Mutating a helical minibinder against a Vibrio outer membrane barrel

The binder covers a largely hydrophobic stretch of beta strands on an outer membrane beta-barrel protein from Vibrio. The surface is made of leucines, isoleucines and phenylalanines interspersed with small residues, and its margins carry polar and charged side chains. The binder is an 83-residue design with four helices.

Target sequence: MRKISLFALMLVPLSANAFSPYNLGAQIGIGSIESSNSTVKGINGSFRVHPYLSAEAGYIEHGNVSAFNGDVDASSFYLAAKPTYPIGRFELHAKAGLNYYDASLSSANAWESGSQSGIGLVLGVGADLFLMRQLSIGASLQSFGMEVMDESARASSLTFNAHYHF

Starting binder: DEDEYEDEYTEEEMEEIEELLMELAAMAEEWEDKGGVDEEDIEKFMKVFKKVAKIAAKDDEDESELIDLLMKALYKAAKKILN

Structure prediction before any mutation:
Amino acid sequence: MRKISLFALMLVPLSANAFSPYNLGAQIGIGSIESSNSTVKGINGSFRVHPYLSAEAGYIEHGNVSAFNGDVDASSFYLAAKPTYPIGRFELHAKAGLNYYDASLSSANAWESGSQSGIGLVLGVGADLFLMRQLSIGASLQSFGMEVMDESARASSLTFNAHYHF
Amino acid sequence: DEDEYEDEYTEEEMEEIEELLMELAAMAEEWEDKGGVDEEDIEKFMKVFKKVAKIAAKDDEDESELIDLLMKALYKAAKKILN
């Protein structure tokens, strides 16, 4: 395998007047599973494959909620297509993709406690505002499909984000 | 290179943006520390978030109006999630 130095990789995206195709960021907000709410947090990154289309990958903690006669703790890794539409310094976006979730249920009955992993749909919409060329803030409304002990559920969230673009 | 964005904000505006962003970060840390967010917490956060957005919009009436519209929609969404 050919070694690629960090300096060479950093030089390619930093061309003068170059488009800033990458971003890294964090999100925090509120969410719910089965009408029980929690604090949501995560990290993500995106790569712009086209002026109006990015790919986003991330990790999100949906939090701990009371549902399914117990306590649910859920998290997801996800990959989504992220079409975008620019309006001045704003960039509206939608997300569609898949998540690999892990959902754990703790019940009073130890035999009915357990965890489940699987694949679910990710959908979202949001808006980002560029404060500067390299810094945006924004908000997203997101929905992550999952199963908890073989029961279908959705983790919905409103998150606020900040992204560094390079 | 660096001159592409140096005059985007006055010194006073940049200081205000920095202070408001630090305030948002402090509120987010507070949410994690107490393990929850209620409607009052979200309202406070969104007011600060809106102030940052308004500074970035400057005198652009279309962007200011878009900010108002988006903030109303976000507040409605937050109330649905919390209730």
């Amino acid at each position: 395998m050919r070694k690629i130095s960090l300096f060479a990789l950093m030089l390619v995206p930093l061309s003068a007047n170059a488009f800033s195709p990458y971003n890294l960021g964090a999100q925090i907000g509120i969410g719910s599973i089965e009408s029980s709410n929690s604090t949501v947090k995560g990290i993500n990154g995106s790569f712009r494959v086209h002026p109006y289309l990015s790919a986003e990958a991330g990790y999100i903690e949906h939090g701990n909620v009371s549902a399914f006669n117990g306590d649910v703790d859920a998290s997801s890794f996800y990959l989504a297509a992220k079409p975008t539409y620019p309006i001045g310094r704003f960039e509206l976006h939608a997300k569609a993709g898949l998540n690999y979730y892990d959902a754990s249920l703790s019940s009073a009955n130890a035999w009915e406690s357990g965890s489940q992993s699987g694949i679910g749909l990710v959908l979202g919409v949001g808006a980002d505002l560029f404060l500067m060329r390299q810094l945006s803030i924004g908000a997203s409304l997101q929905s992550f499909g999952m199963e908890v002990m073989d029961e279908s559920a959705r983790a919905s969230s409103l998150t606020f984000n900040a992204h560094y673009h390079f | 290179d660096e001159d592409e964005y140096e005059d985007e904000y006055t010194e006073e505006e940049m200081e205000e943006i920095e202070e408001l962003l630090m305030e948002l970060a402090a509120m987010a840390e507070e949410w994690e520390d107490k393990g929850g967010v209620d409607e009052e917490d979200i309202e406070k956060f969104m007011k600060v978030f809106k102030k940052v957005a308004k500074i970035a919009a400057k005198d652009d009436e279309d962007e200011s109006e878009l900010i108002d519209l988006l903030m109303k929609a976000l507040y409605k969404a937050a109330k649905k999630i919390l209730n």

All structures and binding outcomes here come from computation, and none has been measured. Each variant is built on the incumbent, the best design so far, and compared with it.

Variant 1. Ile17Val, Phe49Met and Ile67Leu together are predicted to bind far worse. In the incumbent, Phe49 of helix 3 lies across target Ile137, Gly138 and Phe160, Ile67 rests on target Phe90, and Ile17 just grazes target Leu131. Glycine leaves room on a sheet for a flat ring, which methionine may fill poorly, but the variant has no reliable placement to test that idea.

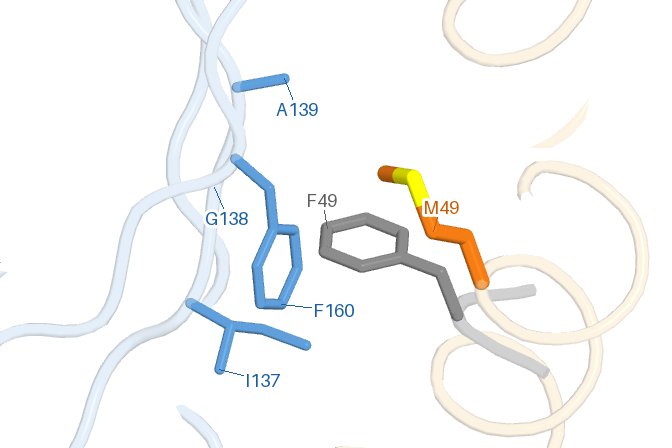
Phe49Met beside target Ile137, Gly138, Ala139 and Phe160, with the old side chain gray, the new one orange and the target's residues blue. These views use one predicted model apiece and draw its polar contacts as dashes; the description keeps to bonds found in a majority of the models.

Variant 2. Val52Tyr, Glu63Ala and Leu70Lys underperform badly in silico, and the complex cannot be modelled with confidence. Val52 normally sits against target Leu131 and Ile137, where tyrosine may be too bulky. In helix 4, alanine cannot make Glu63's hydrogen bond to the backbone of target Arg89, and lysine puts a charge where Leu70 meets target Phe90. Any of these could be responsible.

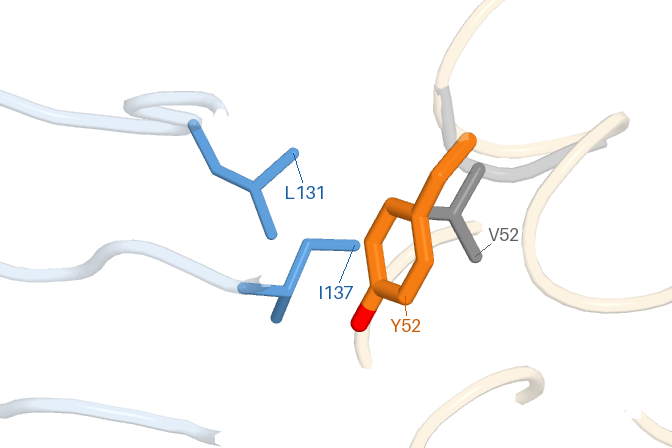
Val52Tyr near target Leu131 and Ile137, with the variant laid onto the earlier design's pose.

Variant 3. Pairing Phe49Trp with Leu82Ala is predicted to be strongly deleterious. Tryptophan still covers target Ile137 and Gly138 but misses Phe160. At the binder's C-terminus, alanine gives up packing on target Ile30, though its backbone bonds to Asn37. Binder Trp31 also leaves target Ile28. Hydrophobic contact thins in several places, apparently more than a new contact between binder Leu70 and target Ala127 can offset.

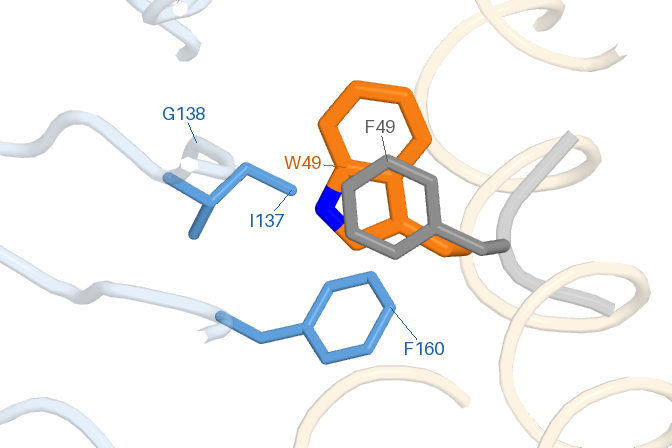
Phe49Trp with target Ile137, Gly138 and Phe160.

Variant 4. With Glu4Tyr, Glu8Met and Ala77Met, the design is predicted to bind worse. The two helix 1 glutamates form salt bridges with target Arg133 and Arg89, respectively, and neither replacement finds a lasting partner. Met77 does pack on target Leu141, and binder Glu63 picks up a salt bridge to target Arg89. The likeliest reading is that these gains fall short of the lost charge pairs.

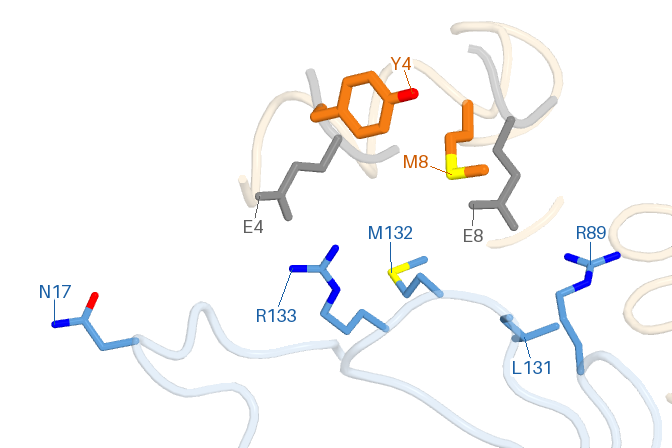
Glu8Met and Glu4Tyr near target Arg89, Met132 and Arg133.

Variant 5. Phe45Leu and Ala53Ser, both in helix 3, underperform by a wide margin in silico. Leucine still packs on target Phe160, and serine only brushes target Leu129 and Ile137, so the contacts do not explain a drop this large. Losing ring-to-ring packing, or placing a hydroxyl against a greasy surface, might contribute.

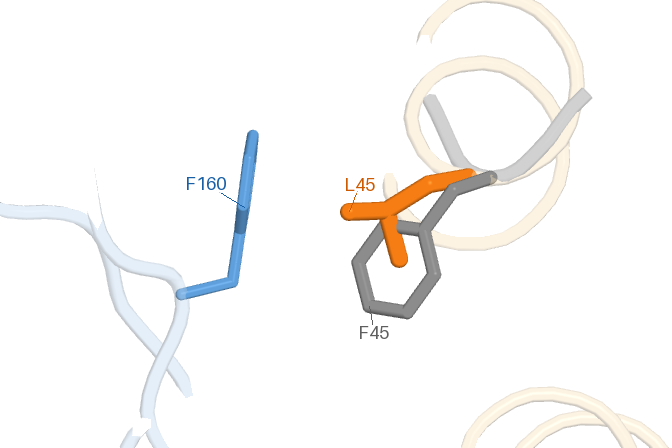
Phe45Leu against target Phe160, with the old binder laid onto the new pose.

Variant 6. Ile42Gln with Leu82Lys is predicted to be deleterious. Both original side chains pack on target Ile30. Glutamine hardly reaches it, while lysine keeps the contact, presumably through its aliphatic stem, and adds a backbone hydrogen bond to target Asn37. Binder Trp31 and Leu70 gain some packing, but surrounding an isoleucine with polar groups seems a poor trade.

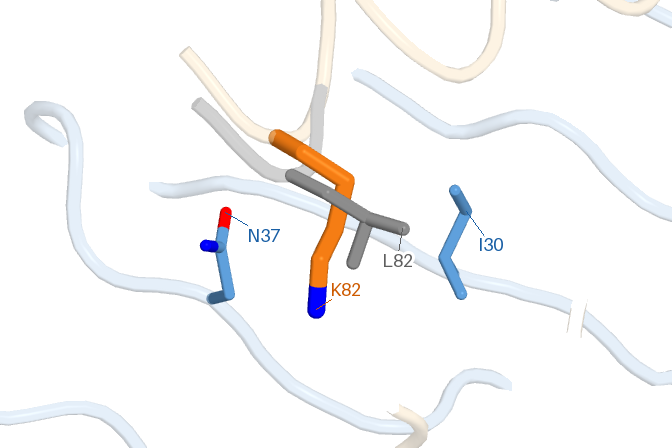
Leu82Lys beside target Ile30 and Asn37.

Variant 7. Glu2Pro and Glu6Met are predicted to bind better, and both are carried forward in the new incumbent. Neither glutamate has a stable contact with the target. Met6 now packs from helix 1 onto target Met132, a plausible source of the gain, while Pro2 remains unengaged. The proline could still help by stiffening the N-terminus.

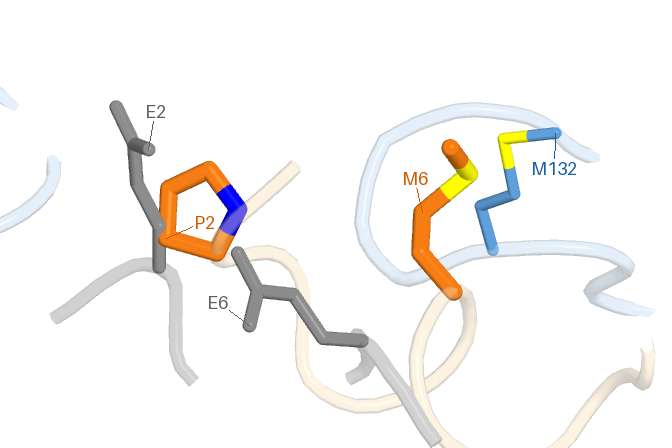
Glu6Met and Glu2Pro with target Met132, the old binder laid onto the new pose.

Variant 8. The combination of Phe49Tyr, Val52Asn and Leu82Gln is predicted to bind much worse, with no dependable docked structure. All three add polar groups where the incumbent meets hydrophobic side chains: target Ile137 and Phe160 at position 49, Leu131 and Ile137 at 52, and Ile30 at 82. Burying those groups without hydrogen-bond partners would be costly.

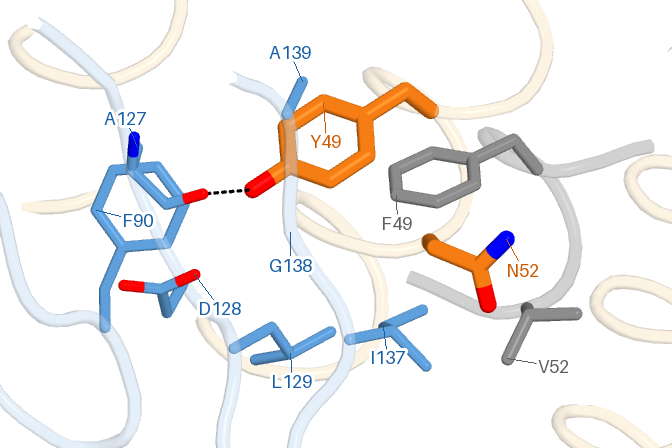
Phe49Tyr and Val52Asn near target Leu129, Ile137, Gly138 and Ala139.

Variant 9. Val52Tyr and Leu74Met heavily underperform the incumbent in silico, and the binder's position is uncertain. Leu74 packs on target Ala139, and methionine is chemically a modest substitute. Suspicion falls more on Tyr52, shared with variant 2, which may crowd target Leu131 and Ile137, although it is never tested alone.

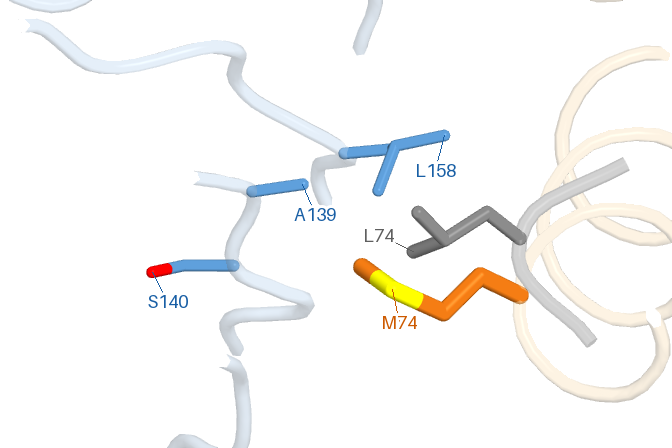
Leu74Met beside target Ala139, Ser140 and Leu158.

Variant 10. Gly35Asp, Gly36Lys and Ala53Leu are predicted to be beneficial, and the incumbent takes all three. Ala53 scarcely reaches target Leu129, whereas leucine packs on both Leu129 and Ile137, apparently filling a gap under helix 3. In the loop after helix 2, which previously only skims target Thr39, the backbone of Asp35 now hydrogen-bonds to target Ser38 and Thr39, while Lys36 makes light contact. Binder Trp31 gains target Gly29, and binder Leu70 leaves target Phe90. Either the helix or the loop could account for the improvement.

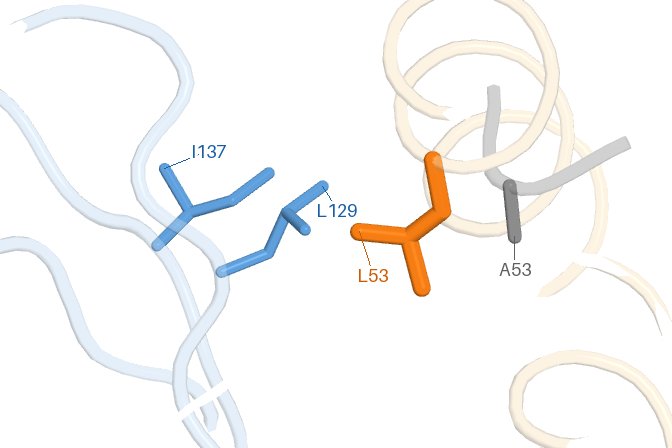
Ala53Leu with target Leu129 and Ile137.

Variant 11. Tyr5Phe, Phe45Ile and Glu61Ala underperform in silico. Tyr5 rests on target Met132 and Arg133, while phenylalanine lies against Arg89, Phe130 and Met132, and binder Met6 loses its hold on target Met132. Position 61 stays clear of the interface. Ile45 still meets target Phe160, but as in variant 5, an aliphatic side chain may be a poor stand-in for the ring.

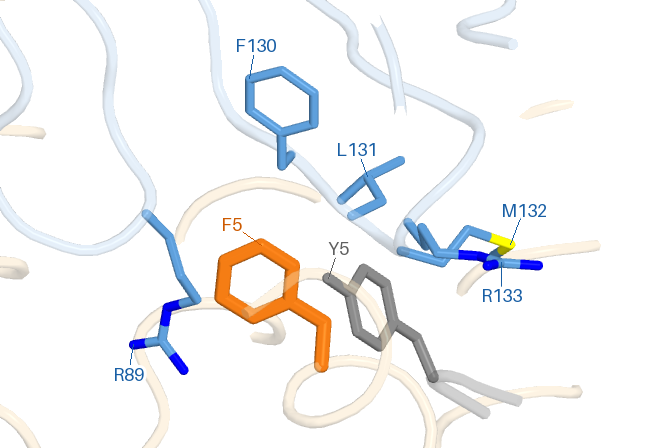
Tyr5Phe among target Arg89, Phe130, Met132 and Arg133, with the old binder laid onto the new pose.

Variant 12. Lys34Arg, Ile42Glu and Phe45Asn are predicted to be severely deleterious, and no convincing complex emerges. Lys34 bonds to target Thr39 through its backbone, which arginine could also do. The other two mutations look more damaging, since they replace hydrophobic partners of target Ile30 and Phe160 with a carboxylate and an amide.

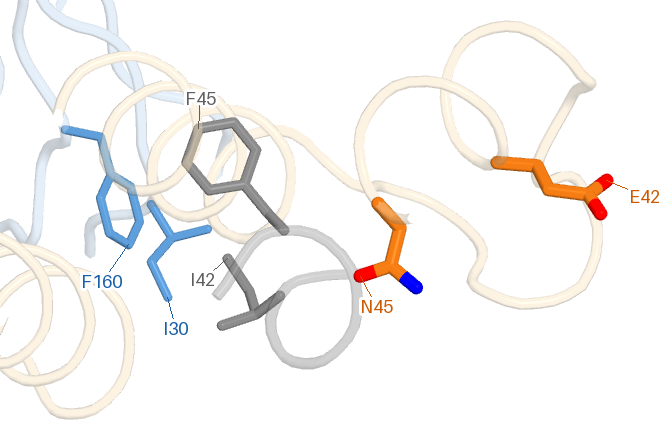
Phe45Asn and Ile42Glu near target Ile30 and Phe160, with the variant laid onto the earlier design's pose.

Variant 13. A design carrying Pro2Thr, Val37Tyr and Phe49Leu is predicted to bind far worse. The binder shifts on the barrel. Leu49 meets target Ala139 and Phe160 but abandons Ile137 and Gly138, binder Tyr9 and Leu21 let go of target Leu131, and binder Trp31 leaves target Ile28. Tyr37 keeps target Ile30 and adds a hydrogen bond to the Ser38 backbone, while position 2 remains peripheral. With variants 1, 3 and 8, this suggests that Phe49 helps set the binder's position.

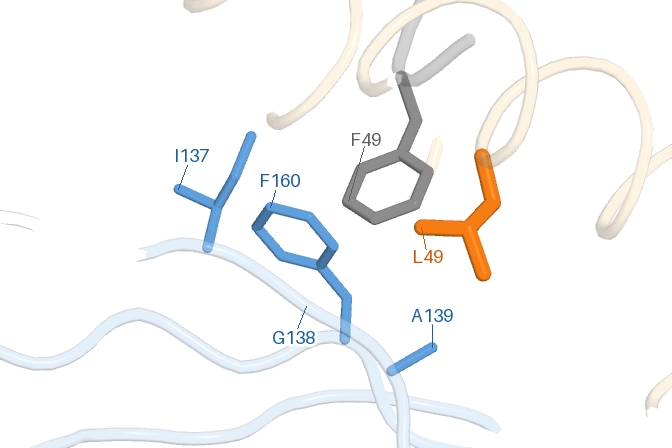
Phe49Leu with target Ile137, Gly138, Ala139 and Phe160.

Variant 14. Asp1Glu, Phe45Tyr and Ala56Asp are predicted to be neutral overall, so the incumbent stays. Glu1, whose predecessor only grazes target Arg133, forms a salt bridge with target Arg48 and contacts Phe19, Ser20 and Glu91. Asp56 pairs with target Arg89 while still touching Leu129, and Tyr45 keeps a ring on target Phe160. However, binder Tyr9 loses its hydrogen bonds to target Arg89 and Leu131, and binder Val52 leaves target Leu131. Gains and losses appear to cancel.

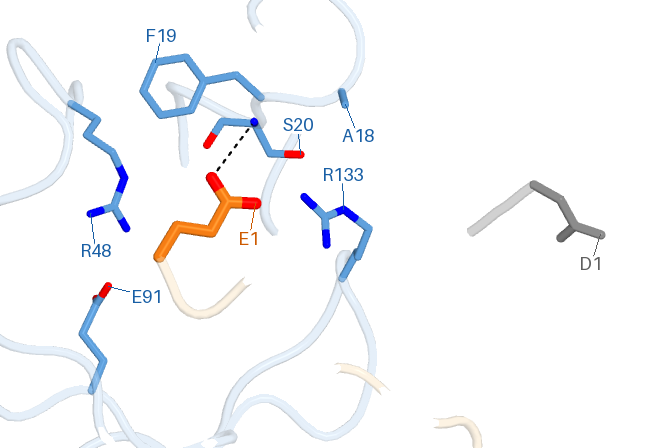
Asp1Glu near target Phe19, Ser20, Arg48 and Glu91, with the old binder laid onto the new pose.

Variant 15. Glu32Arg, Asp35Gly and Leu66Ile outperform the incumbent in silico and are all carried forward. Glu32, initially salt-bridged to target Lys41, by now hardly touches it. Arginine packs against that lysine despite the like charge, perhaps stem to stem. The restored Gly35 keeps its backbone bonds to target Ser38 and Thr39, so these do not need aspartate, and binder Lys36 adds bonds to target Asn37 and Thr39. Ile66 covers target Ile87 and Phe90 as leucine does, and binder Ile42 moves from target Ile30 to Phe160. A better-seated loop is a reasonable explanation.

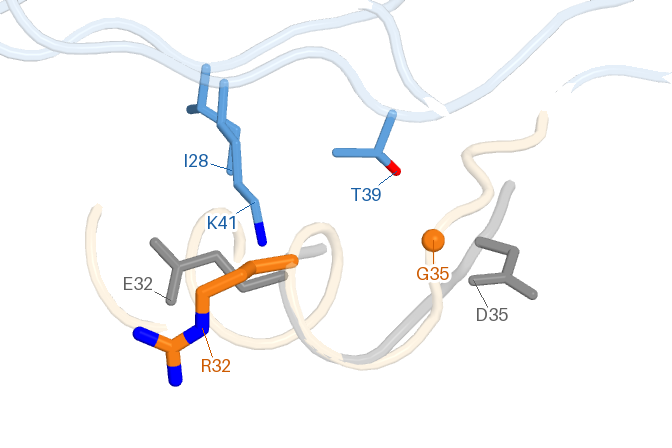
Asp35Gly and Glu32Arg with target Ile28, Thr39 and Lys41.

Variant 16. Glu63Tyr and Ile66Tyr perform about as well as the incumbent in silico and are not kept. Tyr63 preserves the hydrogen bond to the backbone of target Arg89 and the packing on Arg89 and Phe90, and extends to Gly88. Tyr66 still covers target Ile87 and Phe90. This edge of the interface seems to accept larger rings without rewarding them.

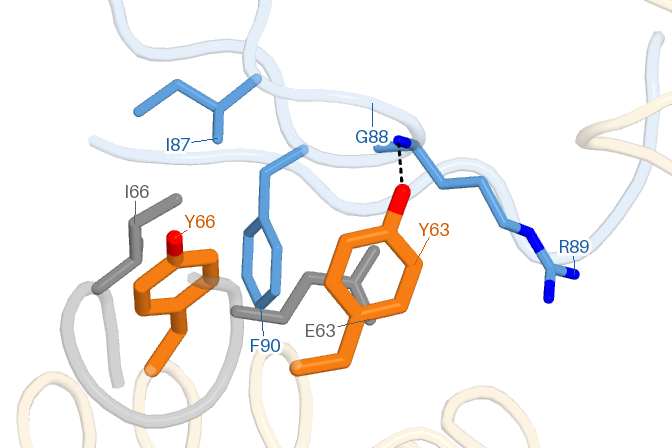
Glu63Tyr and Ile66Tyr beside target Ile87, Gly88, Arg89 and Phe90.

Variant 17. Asp3Lys, Phe45Tyr and Ile67Gln are predicted to bind worse. Unlike the unengaged aspartate, Lys3 packs on target Phe130, but it brings a positive charge close to target Arg48. Gln67 all but loses isoleucine's contact with target Phe90. Binder Leu53 also leaves target Ile137, and binder Ile42 returns from target Phe160 to Ile30. Tyr45 stays on target Phe160 and appears in neutral variant 14, so the other two mutations are likelier causes.

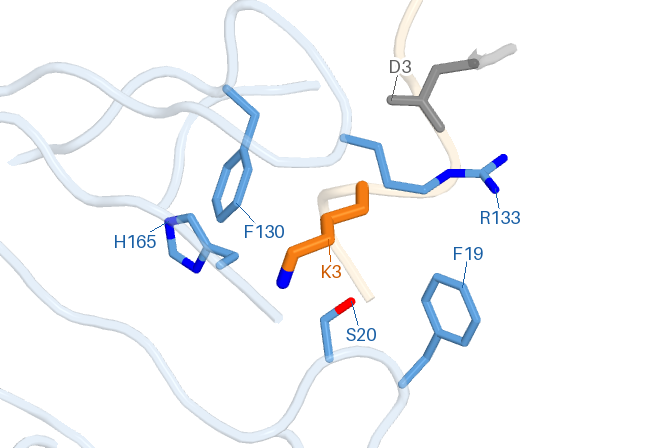
Asp3Lys near target Phe19, Phe130 and Arg133, with the old binder laid onto the new pose.

Variant 18. Ala56Ser, Ile66Leu and Leu74Ala leave predicted binding essentially unchanged and are not adopted. Ser56 exchanges packing on target Leu129 for hydrogen bonds to Arg89. Leu66 keeps target Phe90 but not Ile87, and binder Leu70 regains target Phe90. Ala74 gives up target Ala139 and only skims Leu158, so either that contact is dispensable or the new ones compensate.

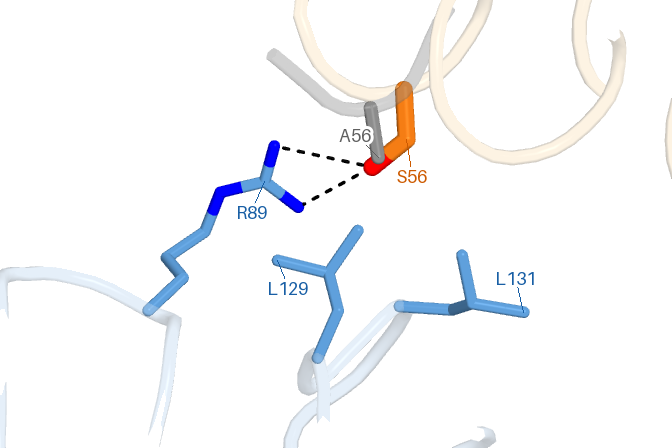
Ala56Ser with target Arg89, Leu129 and Leu131.

The best design overall is variant 15, which has a confidently modelled interface and is predicted to bind far better than the start. Its net mutations are Glu2Pro, Glu6Met, Glu32Arg, Gly36Lys, Ala53Leu and Leu66Ile, although Met6 is no longer among its main contacts.

Final binder: DPDEYMDEYTEEEMEEIEELLMELAAMAEEWRDKGKVDEEDIEKFMKVFKKVLKIAAKDDEDESEIIDLLMKALYKAAKKILN

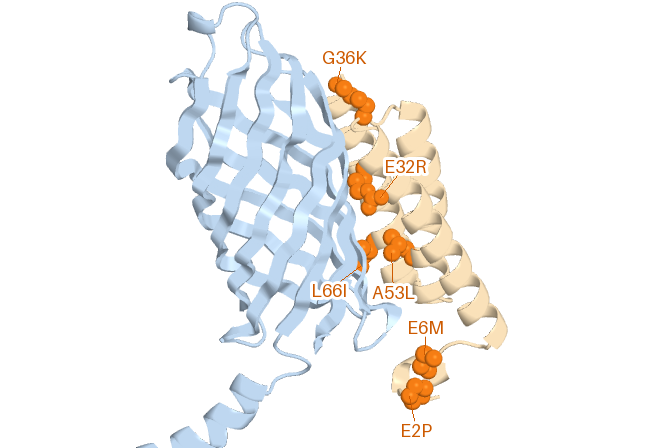
The whole final complex, with the target pale blue, the binder pale orange and side chains that differ from the start as orange spheres.

Since the mutations come in groups, preferences at single positions are inferences. Above all, the predictions favor a closely fitted hydrophobic face on helix 3: phenylalanine at 49 over target Ile137, Gly138 and Phe160, an aromatic ring at 45 against Phe160, a compact valine at 52 between Leu131 and Ile137, and leucine at 53 reaching Leu129 and Ile137. They also favor aliphatic side chains at binder positions 42, 67 and 82, facing target Phe160, Phe90 and Ile30, respectively.

Around that core, the predictions favor keeping binder Glu8 and Tyr9 engaged with target Arg89, a hydrogen-bonding side chain at binder position 63, and a loop at 35 and 36 whose backbone can bond to target Ser38 and Thr39. Binder positions 56 and 66 appear more forgiving. They disfavor replacing Phe49 or Val52, introducing polar or charged groups over the hydrophobic strands, removing the helix 1 acids that face the target's arginines, and placing positive charge near target Arg48.